# A minibinder against the archaeal addiction module toxin RelE

Target sequence: MSWSVELTERAFRDLGSLDPVVGRRVVAKLEEAAGNPSRFFARLVGSDEFRMRVGDYRVLAILAHEMKVIVVARIEHRSRVYARR

Starting binder: ERSITLRVWFSPDREEIVNKIAERFKKQFASDAVVDYLPFDENDDGSDDDSEKLLELIIYLKE

Structure prediction before any mutation:
Amino acid sequence: MSWSVELTERAFRDLGSLDPVVGRRVVAKLEEAAGNPSRFFARLVGSDEFRMRVGDYRVLAILAHEMKVIVVARIEHRSRVYARR
Amino acid sequence: ERSITLRVWFSPDREEIVNKIAERFKKQFASDAVVDYLPFDENDDGSDDDSEKLLELIIYLKE
Repeated sequence: MSWSVELTERAFRDLGSLDPVVGRRVVAKLEEAAGNPSRFFARLVGSDEFRMRVGDYRVLAILAHEMKVIVVARIEHRSRVYARR
Repeated sequence: ERSITLRVWFSPDREEIVNKIAERFKKQFASDAVVDYLPFDENDDGSDDDSEKLLELIIYLKE
């Protein structure tokens, strides 16, 4: 019933670059999401990608429902666009 | 008992970088991680083989 979790090389690099506390939270939330991805990931408008929030970060992934695989494409810090003005 | 397996597909010519990232990752999860590699084929000359390799990391979650 649990989904498999795969990471692109980019996503693996992103994960390894996180502060250790944040990285552990991301992995833990991915484990929870693997049991029921639709409860954690929301599809981005106009895209095939899905997003899951982990604190100030976003985990961006493709959900391959037929194979039950979460393919993590990248992990990005929430943009503070209005803070950049 | 709780664990998650993370799978990373990579090109053989990127193995050194992937290994460095994996070592950093192991330090983050020291006692809670087991890194397992599928067989590596250095002779992927691009003939008719799949050129990508797989790294698996098994992370045991505290609970």

All structures and binding outcomes here were predicted by computer, not measured.

## The binder's strands

The first candidate combined R7V and V8N in the binder's first strand. Arg7 had formed backbone hydrogen bonds with target Val5 and Leu7 and rested against Glu6, while Val8 had touched target Phe12. On this prediction, the pair would make binding much weaker. No reliable complex emerged. A polar asparagine may have been a poor neighbour for the aromatic ring, but the two mutations could not be separated.

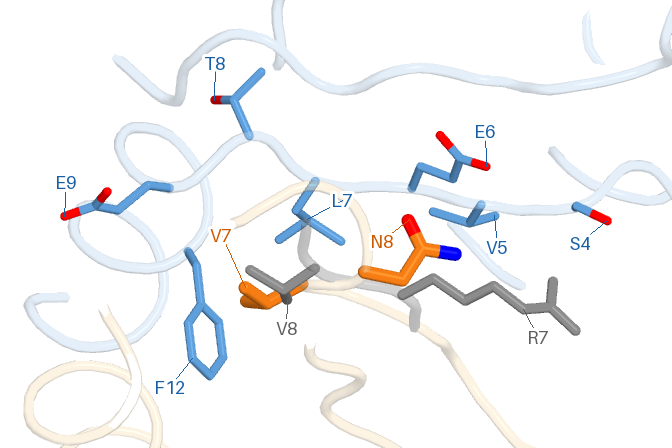
R7V and V8N overlaid on the parent's pose near target Val5, Glu6, Leu7 and Phe12, with old side chains gray, new ones orange and target residues blue. Here and below, any dashes link polar atoms that lie close in one sampled model; the text follows the consensus of the predictions, so the two can differ.

I58T changed a third-strand residue with no lasting target contact. Predicted binding was essentially level with the parent, which was retained. Thr58 also stayed clear of the target, probably explaining the tolerance, and contacts along the binder's helix shifted to no net benefit.

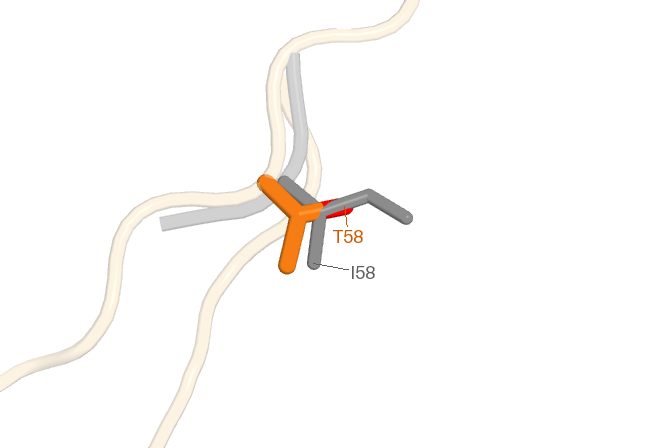
I58T, with no target residue near enough to show.

R2N and R7N replaced two binder arginines: Arg2, salt-bridged to target Glu31, and Arg7, beside target Glu6. The computed change in binding was a decrease. Asn2 only grazed Glu31, and binder Ile4 lost target Val5, although Asn7 preserved the strand pairing and the Glu6 contact. Removing positive charge beside two glutamates was a plausible cause.

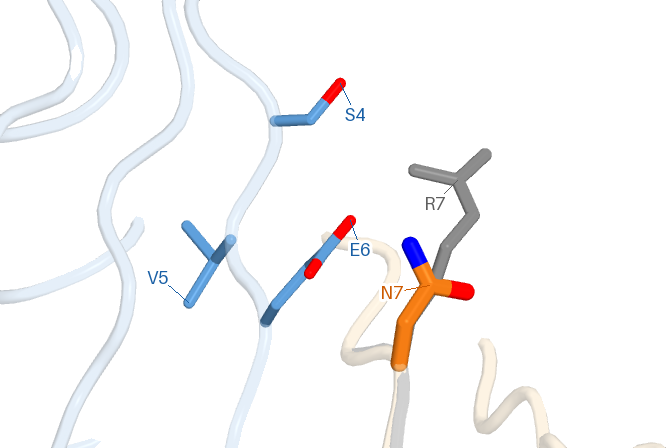
R7N beside target Ser4, Val5 and Glu6.

## The helix and its flanking loops

S11E altered a binder loop residue away from the target, and F25I a helix residue lying against target Phe12 and Leu15. In the model, this mutant looked like an improvement, and it became the parent. Glu11 made no stable contact. Ile25 kept both hydrophobic partners and added target Gly16, which binder Arg24 now reached too. A smaller hydrophobic side chain may have let the helices sit closer, though neither mutation was tried alone.

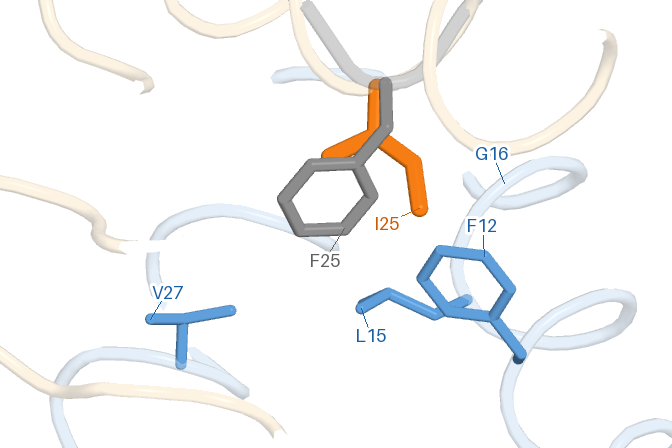
F25I among target Phe12, Leu15, Gly16 and Val27.

The next candidate carried R7E, at the strand position beside target Glu6, and R24Y, where the binder's arginine had met target Gly16. On this prediction, binding would be far weaker, and the model could not place the binder with confidence. Repulsion between the new glutamate and Glu6 was one possible reason, and a bulky ring against Gly16 another.

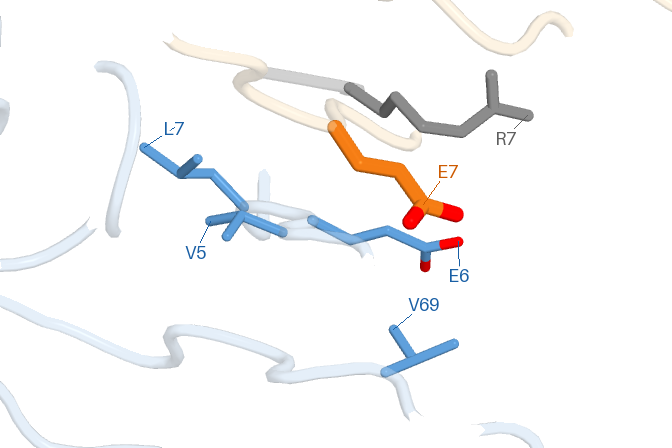
R7E overlaid on the parent's pose, near target Val5, Glu6 and Leu7.

A30G removed a methyl group from the loop after the binder's helix, where alanine had made no persistent target contact. It was a predicted improvement on the parent and was carried forward. The contacts did not explain this: Gly30 stayed off the target, and binder Phe29 lost target Val27. Glycine may have eased the turn out of the helix.

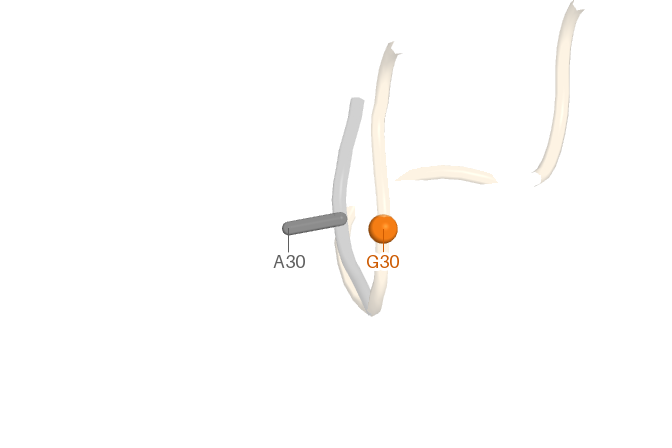
A30G, with no target residue within drawing range.

## Along the target's Pro20 to Glu31 stretch

I4N and L61I changed residues near the binder's two ends. Ile4 had nestled against target Val5, Leu30 and Glu31, and Leu61 against Ala28 and Glu31. The calculated effect on binding was a steep decrease, with no dependable pose. Putting an amide into a largely hydrophobic patch was a likely cost, though isoleucine's different branching could also have mattered.

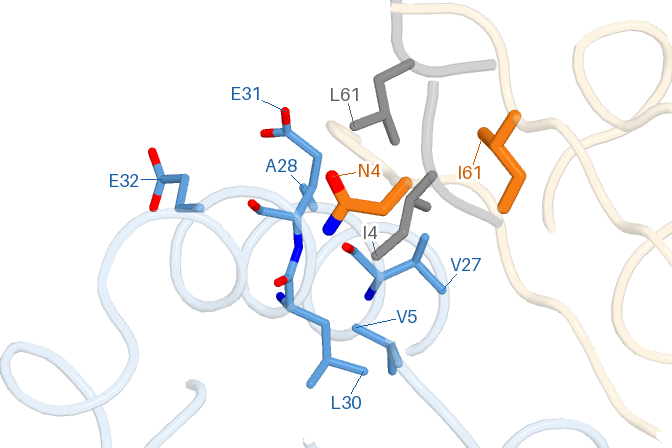
I4N and L61I overlaid on the parent's pose, by target Val5, Ala28, Leu30 and Glu31.

Q28S and F29D lay at the end of the binder's helix. Gln28 had hydrogen-bonded to the backbone of target Gly16 and touched Pro20. Phe29 had leaned on target Arg24, with a backbone hydrogen bond to it. This mutant looked like a step backward in the prediction. Ser28 kept only Pro20, Asp29 formed a salt bridge with target Arg24, and binder Leu57 settled against Phe12. The new charge pair apparently could not repay the lost hydrogen bonds and aromatic packing.

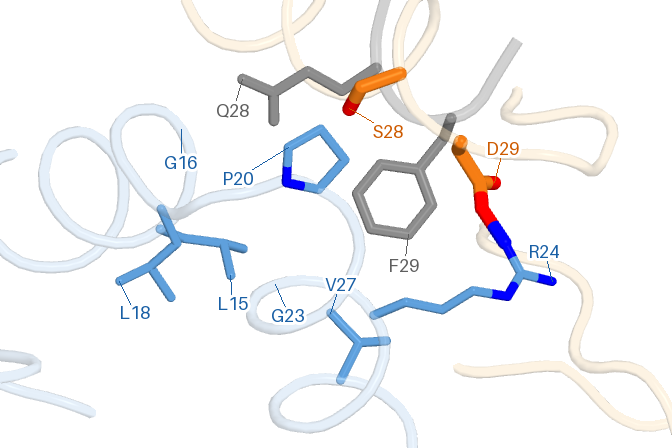
Q28S and F29D near target Gly16, Pro20, Arg24 and Val27.

I4H revisited the binder isoleucine facing target Val5, Leu30 and Glu31, while I17R replaced a helix residue that had only brushed target Glu9. The model expected much weaker binding. His4 touched Val27 and Glu31 but left Val5 and Leu30, and the bridge from binder Arg2 to Glu31 disappeared, as did Gln28's bond to target Gly16. Arg17 paired with Glu9 but came close to the like-charged target Arg13. Poorer hydrophobic packing and charge repulsion may both have contributed.

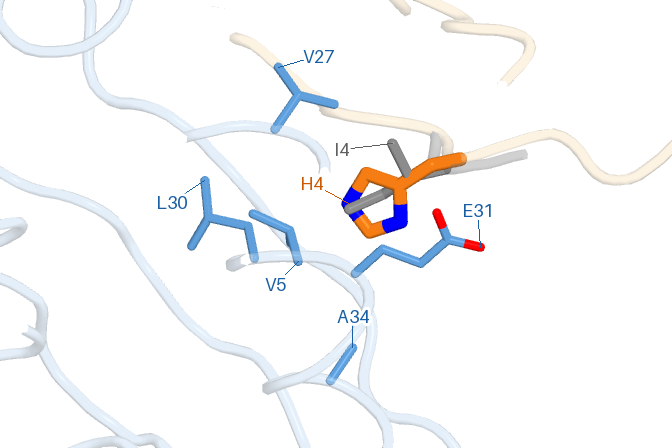
I4H among target Val5, Val27, Leu30 and Glu31.

## Around target Phe12 and Glu31

L57Y enlarged a residue in the binder's third strand that had been in marginal contact with target Phe12. It was a large predicted regression from the parent. Yet Tyr57 packed against Phe12, and binder Val18 and Phe29 gained target Glu9 and Val27, respectively. The contacts therefore gave no explanation. Perhaps the large, hydroxyl-bearing ring fitted badly among the binder's own hydrophobic residues.

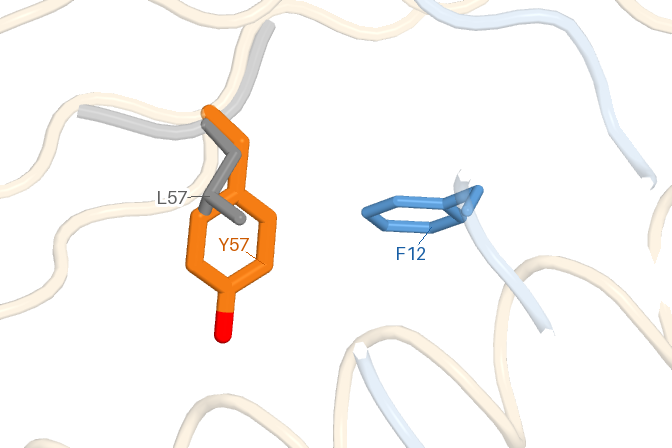
L57Y next to target Phe12.

I25R and L57K introduced positive charges where binder Ile25 had covered target Phe12, Leu15 and Gly16, and Leu57 had skimmed Phe12. Computed binding fell sharply, and no credible complex was found. Burying long, charged side chains in this hydrophobic patch was probably too costly.

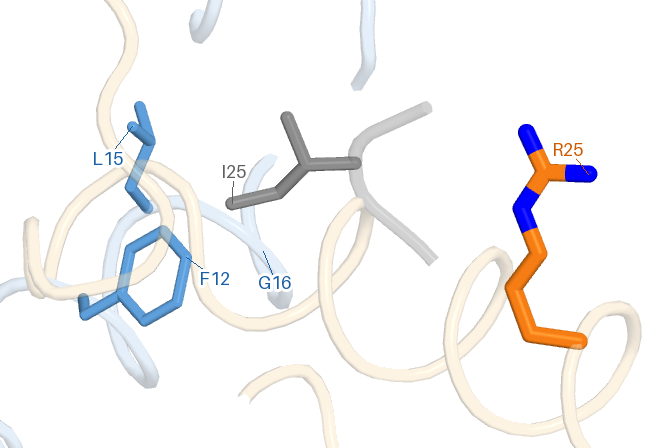
I25R overlaid on the parent's pose, facing target Phe12, Leu15 and Gly16.

R2Y and L61F placed aromatic rings where binder Arg2 had bridged to target Glu31 and Leu61 had touched Ala28 and Glu31. As modelled, the mutant looked like a step backward. Phe61 kept those contacts and added Val27, but Tyr2 found no stable partner. As with R2N, the missing salt bridge was a reasonable suspect, though never tested alone.

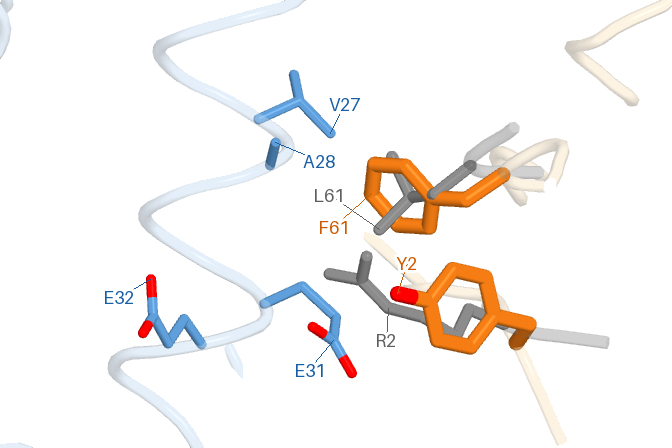
R2Y and L61F near target Val27, Ala28, Glu31 and Glu32.

S3F and L57V changed two binder strand residues with only faint contacts, Ser3 to target Glu31 and Leu57 to Phe12. On this prediction, they would make binding stronger, and the candidate became the parent. Phe3 remained peripheral, whereas Val57 packed against Phe12. Binder Phe29 regained target Val27, and Gln28 moved a hydrogen bond from the backbone of target Gly16 to that of Leu15. Compact, strand-favoring valine may have fitted where tyrosine and lysine did not, but a contribution from Phe3 could not be excluded.

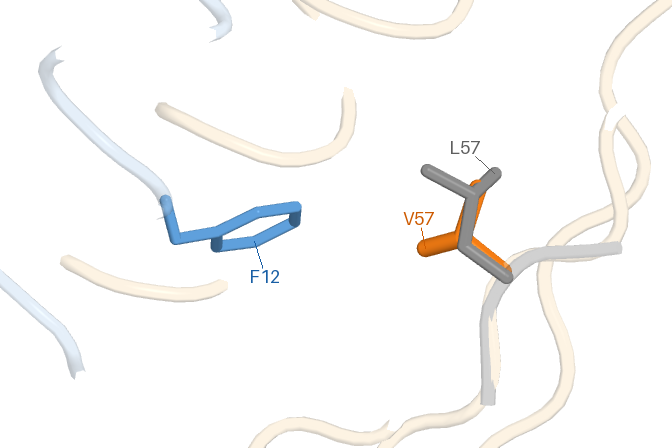
L57V next to target Phe12.

## The paired strands and the end of the helix

L6I changed a binder residue packed against target Val5 and Leu7, and Y60N one at the fringe of target Arg24. Predicted binding hardly differed, so the parent stayed. Ile6 kept only Leu7, while Asn60 made a backbone hydrogen bond to target Arg24. Binder Leu61 gained Val27, and binder Arg24 lost a hydrogen bond to target Gly16. Gains and losses seemed to cancel.

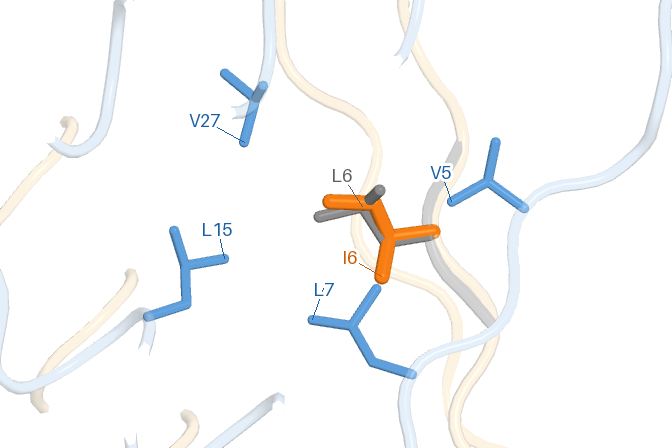
L6I among target Val5, Leu7, Leu15 and Val27.

S31F put a ring at a binder loop position that had no regular target contact. The calculated change in binding was a decrease. Phe31 reached target Arg24 and Val27, and binder Phe29 picked up Leu15 and Leu18. However, binder Leu6 lost Val5, Trp9 lost its hydrogen bond to Glu6, and Gln28 lost its bond to Leu15. The added bulk may have pushed the binder out of its established fit.

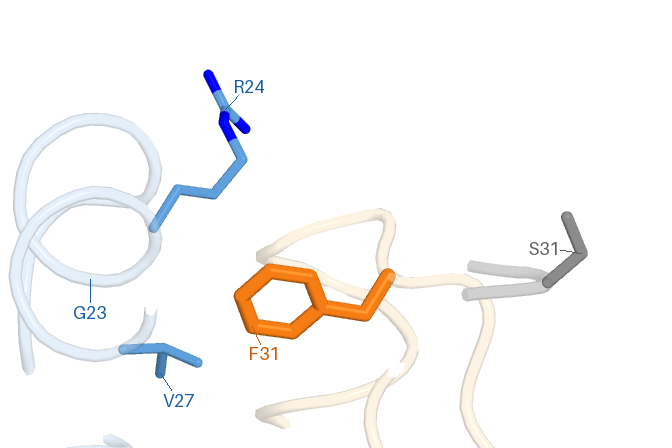
S31F near target Gly23, Arg24 and Val27, with the parent overlaid on the new pose.

R7G removed the binder side chain lying against target Glu6, at the position paired with Val5 and Leu7. The prediction made this a step backward. Gly7 kept the backbone hydrogen bonds but lost the Glu6 contact, so pairing alone seemed insufficient. Glycine may also have loosened the strand, but every replacement here removed a positive charge near Glu6, suggesting that the charge mattered.

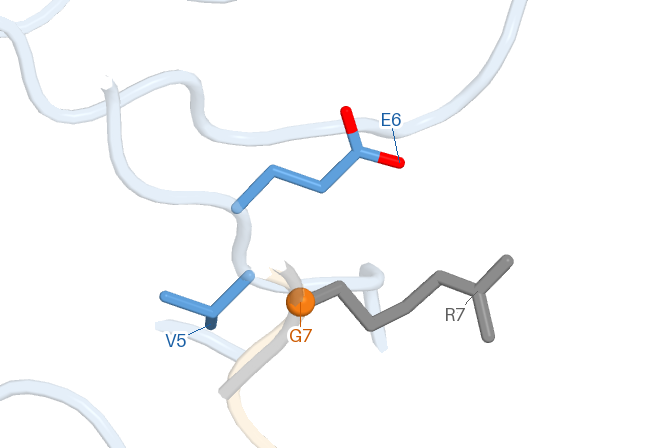
R7G opposite target Val5 and Glu6.

W9Y exchanged the binder tryptophan that had both touched and hydrogen-bonded to target Glu6. The model indicated about the same binding, and the parent was kept. Tyr9 retained the packing without the hydrogen bond, while binder Arg2 gained a bond to the backbone of target Ala28. Either aromatic ring appeared adequate here.

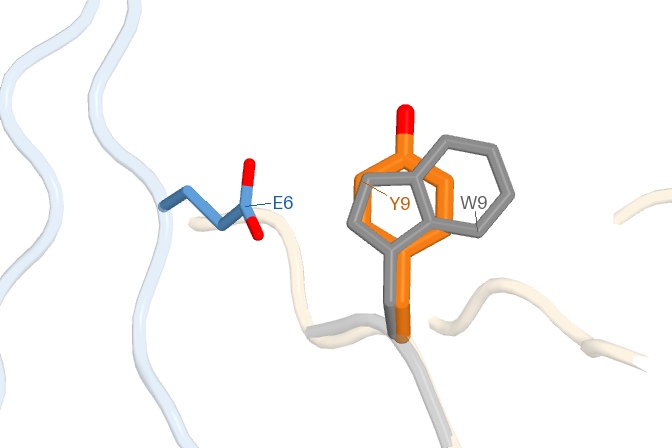
W9Y beside target Glu6.

R24H and Q28R changed two binder helix residues that had hydrogen-bonded to the target backbone: Arg24 at Gly16, and Gln28 at Leu15 and Leu18. Gln28 had also touched Pro20. The result was a predicted regression from the parent. His24 scarcely reached Gly16, and Arg28 bonded to Gly16 and Leu18 but gave up Leu15 and Pro20. The original pair probably matched this stretch of backbone better in length and shape.

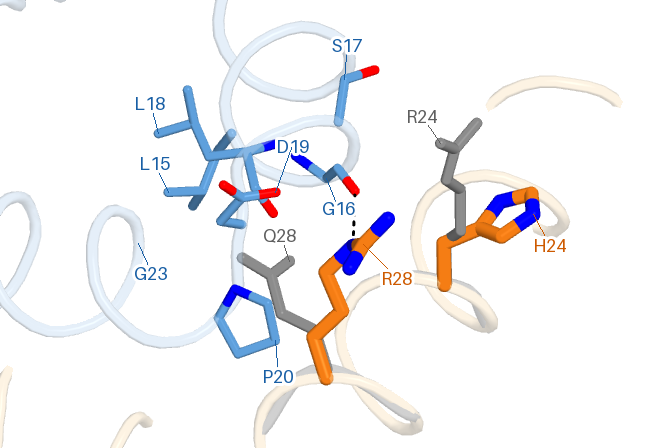
R24H and Q28R along target Leu15, Gly16, Leu18 and Pro20.

## The interface as a whole

The best design carried S3F, S11E, F25I, A30G and L57V. It was predicted to bind far better than the starting binder, with a confidently modelled interface.

Final binder: ERFITLRVWFEPDREEIVNKIAERIKKQFGSDAVVDYLPFDENDDGSDDDSEKLLEVIIYLKE

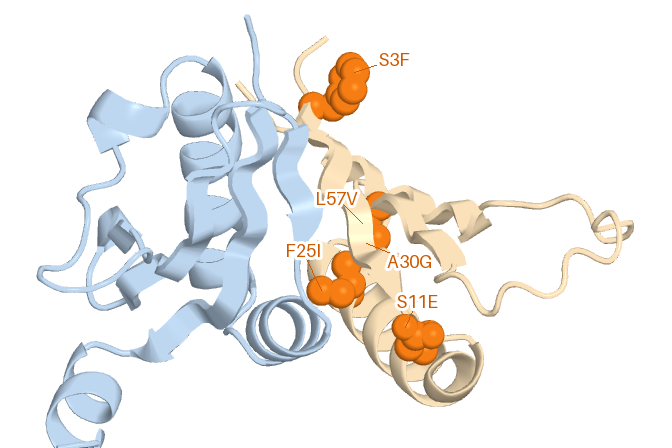
The final complex, with the target pale blue, the binder pale orange and side chains that differ from the start as orange spheres.

The predictions favored a hydrophobic cluster around target Phe12, supplied by binder Val8, Val18, Ile21, Ala22, Ile25, Leu55 and Val57. Compact aliphatic residues suited positions 25 and 57. Tyrosine at 57 fared badly, as did a candidate with charges at both.

They also favored a strand paired with target Val5 and Leu7, with a hydrophobic residue at binder position 6, arginine at 7 and an aromatic ring at 9 beside target Glu6. Near target Leu30 and Glu31, the preferred arrangement was hydrophobic Ile4 and Leu61, with Arg2 providing a salt bridge. At the end of the helix, binder Arg24 and Gln28 bonded to the target backbone, Phe29 and Ile59 covered target Val27, and Asp32 paired with target Arg24. The loop there did best with glycine at 30 and without a ring at 31.

On these predictions, a design should avoid polar residues at binder positions 4 and 8, loss of the arginines facing target Glu6 and Glu31, and extra positive charge near target Arg13, although much of that evidence came from paired mutations. New contacts or salt bridges alone did not ensure stronger predicted binding.